# Side-chain swaps in a nanobody against an Emiliania huxleyi ubiquitin-like protein

The starting design was a 122-residue nanobody set against a ubiquitin-like domain-containing protein from Emiliania huxleyi.

Target sequence: MADEAKPEVNKINVRVKNQGGEEIHFALKSTTKLSKMMQAYADRQGQPVDSFRFVFDGERLNPDHTVDDAGLEDQDSIDAFQEQVGGHADKERAAPSFGK

Starting nanobody: QVQLVESGGGLVQAGGSLRLSCAASGSTFGIAAMGWYRQAPGKQRELVAVIDDDGDTNYADSVEGRSTISSDNAKNTVYLQLSSLKPEDTAVYYCNAAKPYGNYPDVYIVYWGQGTQVTVSS

Modelled complex:
Amino acid sequence: MADEAKPEVNKINVRVKNQGGEEIHFALKSTTKLSKMMQAYADRQGQPVDSFRFVFDGERLNPDHTVDDAGLEDQDSIDAFQEQVGGHADKERAAPSFGK
Amino acid sequence: QVQLVESGGGLVQAGGSLRLSCAASGSTFGIAAMGWYRQAPGKQRELVAVIDDDGDTNYADSVEGRSTISSDNAKNTVYLQLSSLKPEDTAVYYCNAAKPYGNYPDVYIVYWGQGTQVTVSS
């Protein structure tokens, strides 16, 4: 019942912003795997997690890294880009369209 | 789906006191913690105080001994009593609330209020 790892006491606040400027704010421990946050974000958007690319400081975040591995600090912002509708990697559909 | 409304800000003389309030409404069941942050012009938003649903608190060093956070869980409201105010305490004060999200351990969704201005004149 008592949870000694309180969300706001022992966690950092990060924001995940989509292309439309909407933000979801999370509180995460430094040891939380990013896949947990990514899955929560995708579930709240009603979309599969693999339909999103998460970018911090110009680099794609690795879902197997922790908050600390990624160098995230309190109040940092993560950009979420939705891959194109259709579930493909964004370049693969274009390649067939170019007459390969 | 949680709305937070801060109140109680304003202009106050150095050495004075203010009580800030933050009322949560909407889908408030399961809020695990509420807290206060502040942001002065040109600075990053910083923690002031946080209280969890067990009543455990944490305070930033800059306000320790001059602030008290408390909650009225029946009203989903958290309060921040600031005393011995200094011009350096001038900032927009933001309330937040954290809720667990689904079955994702250690992931909390955080909601923020729009802030209330506190201005401390010398």

Residues are numbered sequentially along each chain, not by an antibody scheme. All structures and binding changes here were computed, and none was observed in an experiment.

The binder's CDR3 lay along a target strand, pairing backbones with His25 and, through binder Tyr108, with Ala27. Binder Tyr101 and Tyr104 rested on the target helix around Ala40 and Asp43, while CDR2 met the target's N-terminal loop around Lys6 and Glu8. Each mutant was made from, and compared with, the best design so far, called the baseline.

## Y108W

Y108W was predicted to make the nanobody a stronger binder than the starting design. In CDR3, Tyr108 had packed against target Pro7 and Lys11. Tryptophan kept the Lys11 contact and the backbone bond to Ala27 but let go of Pro7, while binder Val107 picked up target Ala40. The larger ring may have seated the loop better, though the contacts gave no clear reason. This mutant became the baseline.

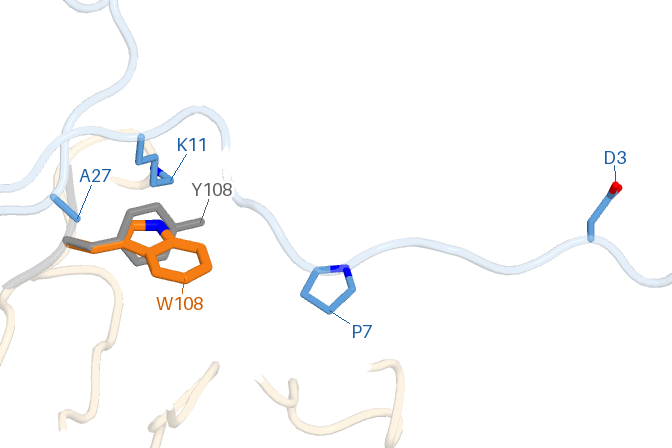
Y108W is shown with target Pro7, Lys11 and Ala27, with the old side chain gray, the new one orange and target residues blue. Dashes in these pictures mark polar contacts in a single prediction; only those that persist from model to model count as bonds in the text.

## P105R

The P105R mutant bound far better than the baseline in the model. Pro105 in CDR3 had made no lasting contact, whereas arginine packed against target Ala5. Binder Ala33 gained target Pro7, and binder Leu47 and Val50 gained Glu8, although Tyr101 lost target Arg44 and Tyr104 lost Gln39. Replacing a rigid proline with a long, flexible residue may have helped the binder close around the N-terminal loop. The baseline now carried Y108W+P105R.

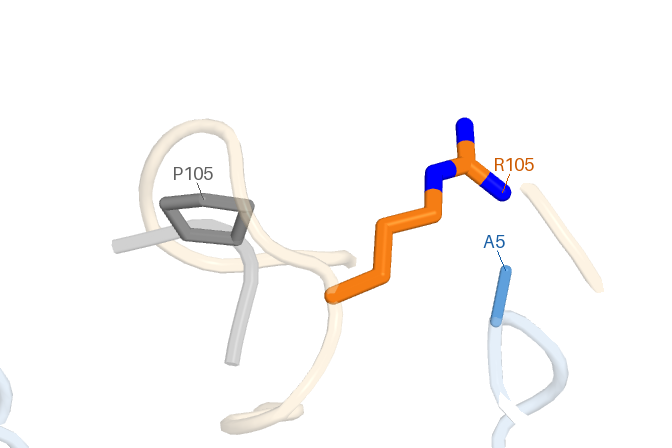
P105R is shown with target Ala5.

## N58H

For N58H, computed binding was weaker than the baseline's. In the baseline, Asn58 of CDR2 packed against target Glu8 and hydrogen-bonded to it. Histidine did neither and only grazed Val9. Its ring probably could not place a donor where the smaller amide had, and Asn58 stayed.

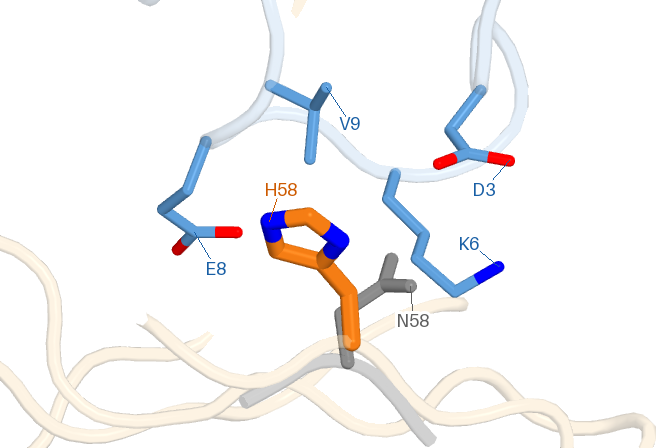
N58H is shown with target Lys6, Glu8 and Val9.

## D106F

Introduced into the baseline, D106F sharply loosened predicted binding. Asp106 in CDR3 had paired backbones with target Lys29, hydrogen-bonded to Thr32 and formed a salt bridge with Lys36. With phenylalanine, the complex could not be modelled reliably. A bulky, uncharged ring seemed a poor substitute for a small carboxylate in this polar spot, and the swap was dropped.

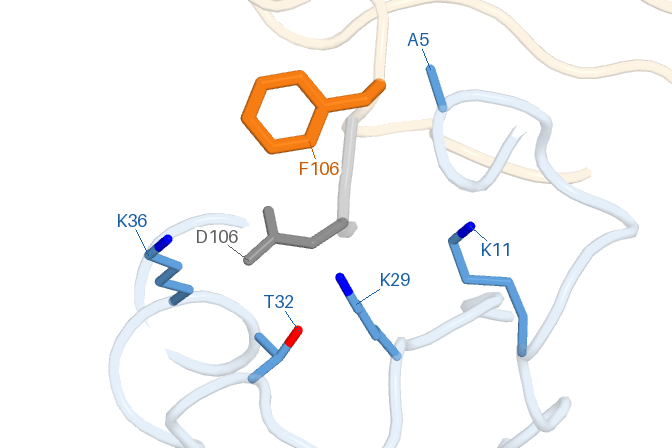
D106F, laid onto the baseline's pose, is shown with target Lys29, Thr32 and Lys36.

## D56R

D56R was expected to leave the binder less potent than the baseline. Asp56 in CDR2 had formed a salt bridge with target Lys6, while arginine found no stable partner. Binder Asp52 lost its own bridge to that lysine too. Putting a positive charge where Lys6 had met a negative one likely disturbed the whole patch, so Asp56 remained.

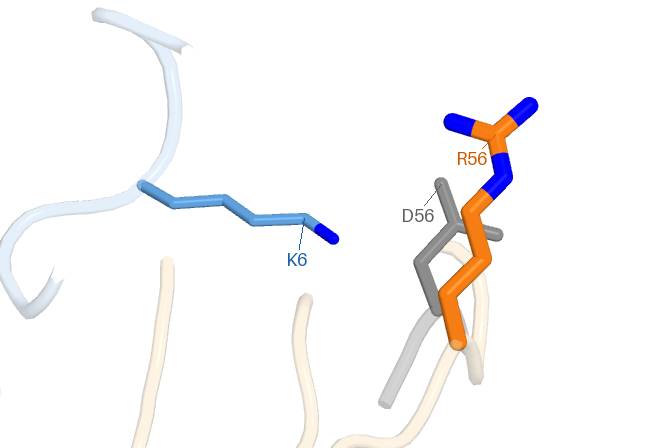
D56R is shown with target Lys6.

## W108S

The W108S mutant was predicted to bind worse. In the current baseline, Trp108 packed against target Lys6 and Pro7. Serine retained only the backbone bond to Ala27, and the binder shifted, gaining contacts with target Val9 while its Ala33 left Pro7 and its Leu47 left Glu8. The indole had apparently helped hold the N-terminal loop in place, and it was kept.

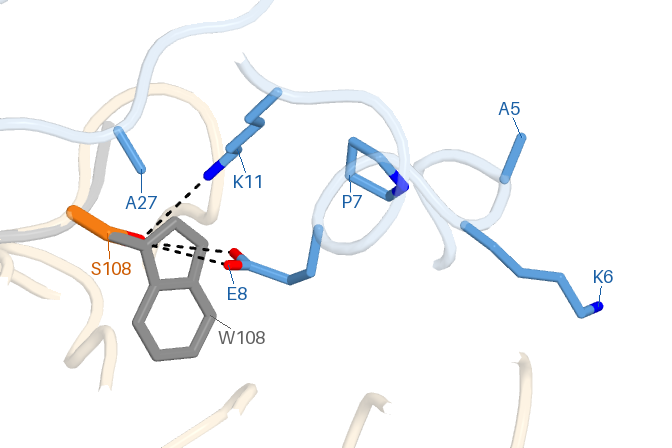
W108S is shown with target Lys6, Pro7 and Ala27.

## W108Y

With W108Y, modelled binding fell far below the baseline's. The restored tyrosine kept the Ala27 bond but packed against target Lys11 instead of Lys6 and Pro7, and binder Leu47 and Asn58 lost Glu8. This reversal cost more than the original swap had gained, suggesting that Arg105 and Trp108 worked together. The baseline was unchanged.

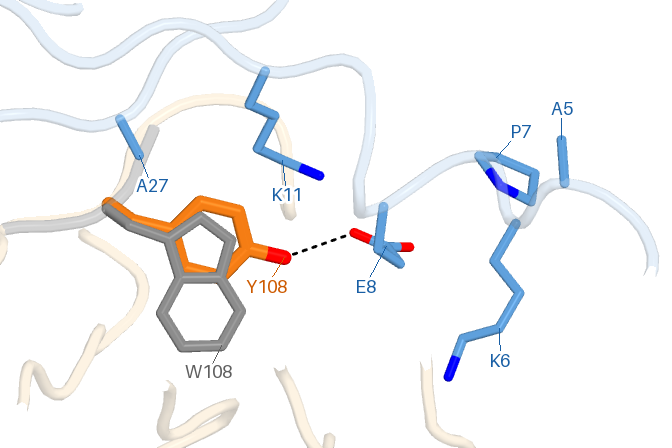
W108Y is shown with target Lys6, Pro7, Lys11 and Ala27.

## W108I

Placed in the baseline, W108I weakened predicted binding. Isoleucine held the Ala27 bond but traded target Lys6 and Pro7 for Ala5 and Lys11, and binder Asp52 lost its salt bridge. Since serine and isoleucine both did less harm than tyrosine, neither size nor aromaticity alone explained this position. Tryptophan's particular shape seemed to matter, and it stayed.

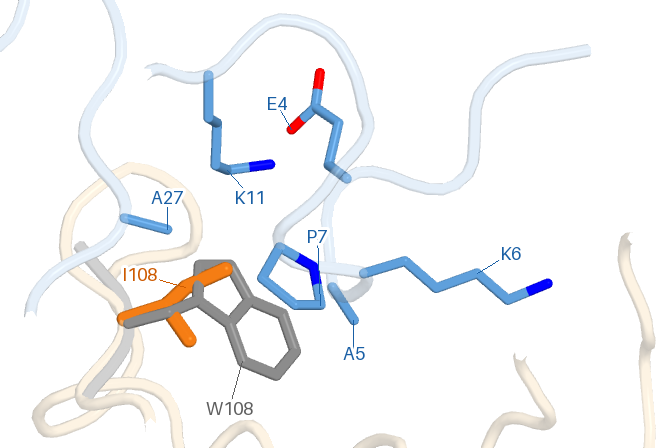
W108I is shown with target Ala5, Lys6, Pro7 and Lys11.

## V50D

V50D made the binder less potent in the prediction. Val50 in CDR2 had packed against target Glu8, but aspartate held no lasting contact, and binder Leu47 and Ala33 also lost their hold on that loop. A carboxylate would be expected to repel the glutamate while removing a nonpolar surface for it to rest on. The swap was not kept.

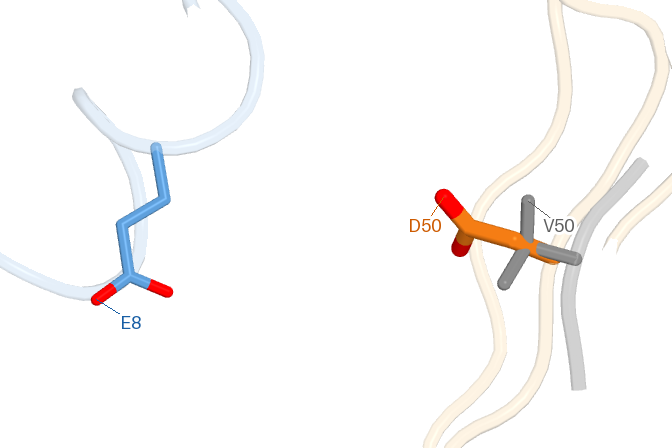
V50D is shown with target Glu8.

## Y111P

The Y111P mutant bound far worse in the model. Tyr111 in CDR3 had hydrogen-bonded to target Arg44, whereas proline made no persistent contact, and binder Leu47 and Asn58 lost Glu8. Proline also restricts the backbone, here directly beside binder Val110, which paired with the target strand. The penalty may therefore have gone beyond the missing hydrogen bond. Tyr111 remained.

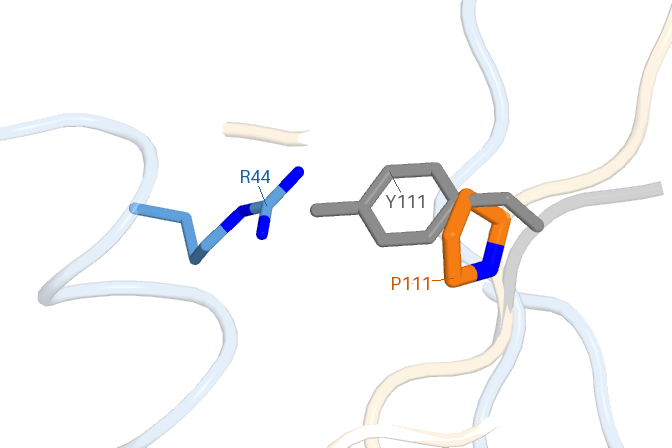
Y111P is shown with target Arg44.

## V50Y

For V50Y, computed binding was about as strong as the baseline's. Tyrosine preserved valine's packing against target Glu8 and also reached Pro7, yet the added contact brought no clear benefit. Read alongside V50D, this suggested that the position had room for a larger residue but disliked negative charge. The baseline kept valine.

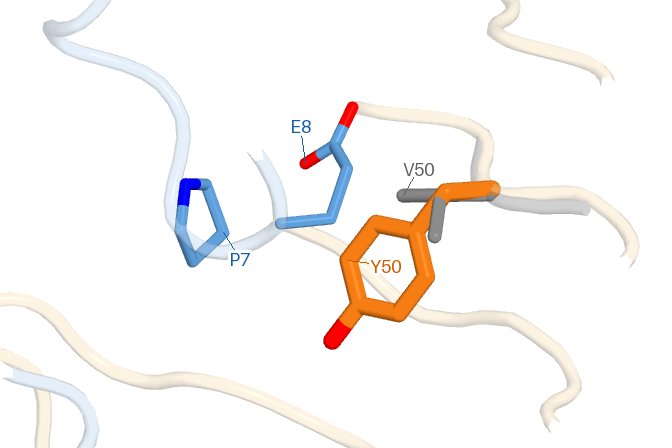
V50Y is shown with target Pro7 and Glu8.

## Y104L

Built into the baseline, Y104L roughly preserved predicted binding. Tyr104 in CDR3 had started out against the target helix, but by now it only brushed Lys36, and leucine did the same. With so little contact at stake, the ring was apparently dispensable. The swap offered no advantage and was left out.

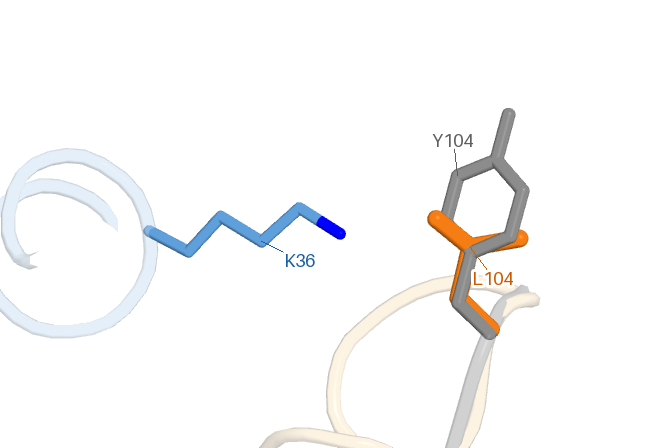
Y104L is shown with target Lys36.

## D52H

D52H was expected to leave the binder about equally potent. Asp52 in CDR2 gave up its salt bridge with target Lys6, while histidine packed against Lys6 and Pro7 and hydrogen-bonded to Glu8. The new contacts plausibly offset the lost one, especially with binder Asp56 still available to the lysine. The baseline stayed as it was.

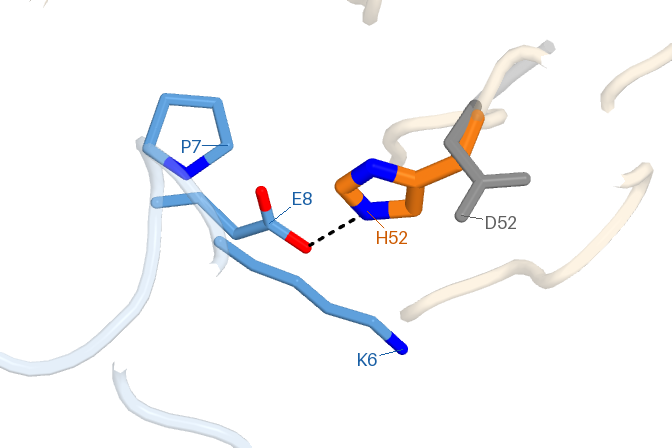
D52H is shown with target Lys6, Pro7 and Glu8.

## D106Y

The D106Y mutant was predicted to bind far worse. As with phenylalanine, no trustworthy pose emerged once Asp106 and its links to target Lys29, Thr32 and Lys36 were disturbed. Adding a hydroxyl to the ring did not help, pointing to a need for aspartate's charge, its small size or both. Asp106 was retained.

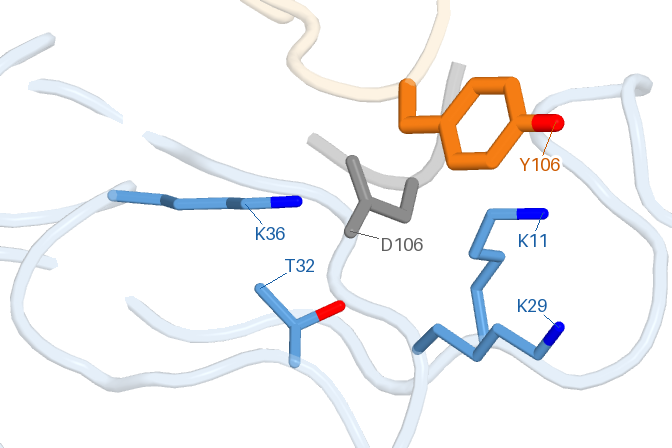
D106Y, laid onto the baseline's pose, is shown with target Lys29, Thr32 and Lys36.

## D56W

With D56W, modelled binding was weaker than the baseline's. Tryptophan replaced the salt bridge to target Lys6 with packing against Lys6 and Glu8, and binder Asn58 lost its hold on Glu8. Both arginine and tryptophan had now fallen short here, suggesting that a short acidic side chain suited the site. Asp56 stayed.

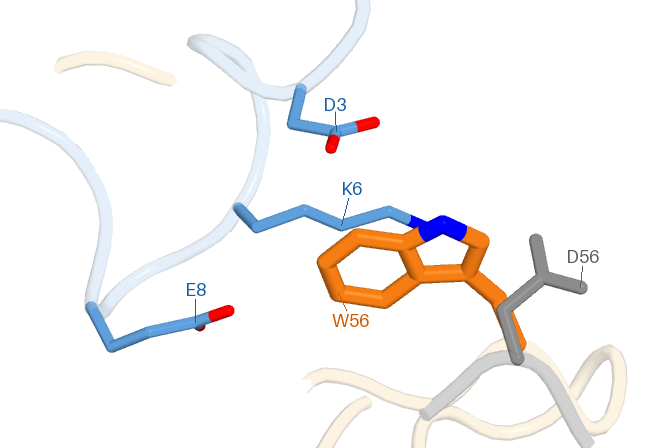
D56W is shown with target Lys6 and Glu8.

## Y101D

Introduced into the baseline, Y101D greatly loosened predicted binding. Tyr101 in CDR3 had covered target Gln39, Ala40 and Asp43, hydrogen-bonding to the last. Aspartate kept only the Ala40 contact and put its negative charge near Asp43, while binder Leu47 and Asn58 lost Glu8. Lost packing and repulsion probably both contributed, and the swap was dropped.

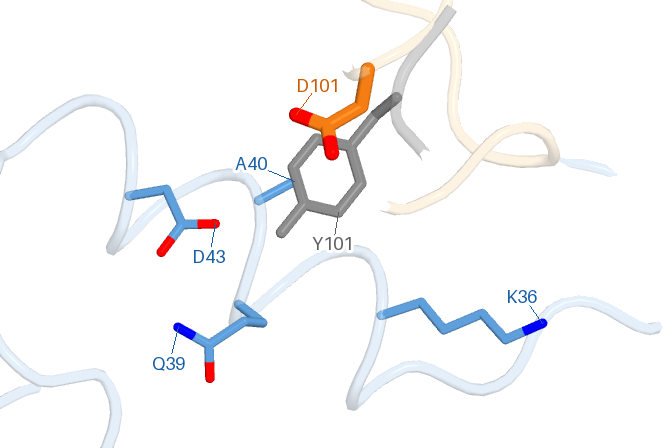
Y101D is shown with target Gln39, Ala40 and Asp43.

## The final design and what the target wants

The best design was Y108W+P105R, which had a confidently modelled interface and was predicted to bind far better than the starting nanobody.

Final nanobody: QVQLVESGGGLVQAGGSLRLSCAASGSTFGIAAMGWYRQAPGKQRELVAVIDDDGDTNYADSVEGRSTISSDNAKNTVYLQLSSLKPEDTAVYYCNAAKPYGNYRDVWIVYWGQGTQVTVSS

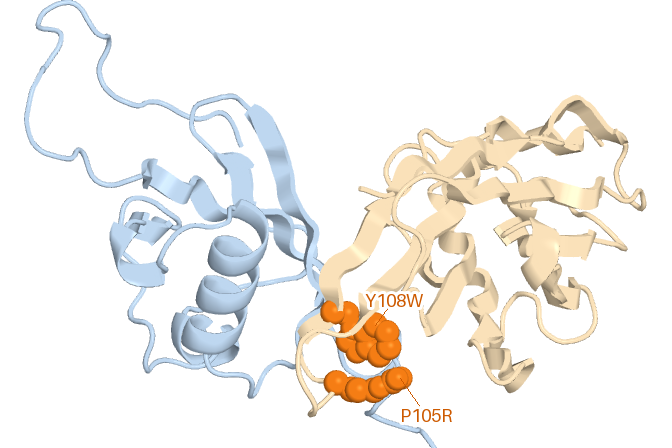
The whole final complex is shown with the target pale blue, the binder pale orange and the side chains changed by Y108W+P105R as orange spheres.

The predictions favor a CDR3 that pairs backbones with target His25, Ala27 and Lys29 while holding the surfaces on either side. Toward the helix, they favor binder Asp106 by Thr32 and Lys36, Tyr101 over Ala40 and Asp43, and Tyr111 by Arg44. Toward the N-terminal loop, they favor binder Trp108 on Lys6 and Pro7, Arg105 by Ala5, Asp56 facing Lys6 and Asn58 bonding to Glu8.

The model allowed some freedom in the binder: valine or tyrosine at 50, aspartate or histidine at 52, and tyrosine or leucine at 104. It argued against acidic residues at 50 and 101, where they face target acids, against aromatic rings at 106, against proline at 111, and against every replacement tried for Asp56, Asn58 and Trp108.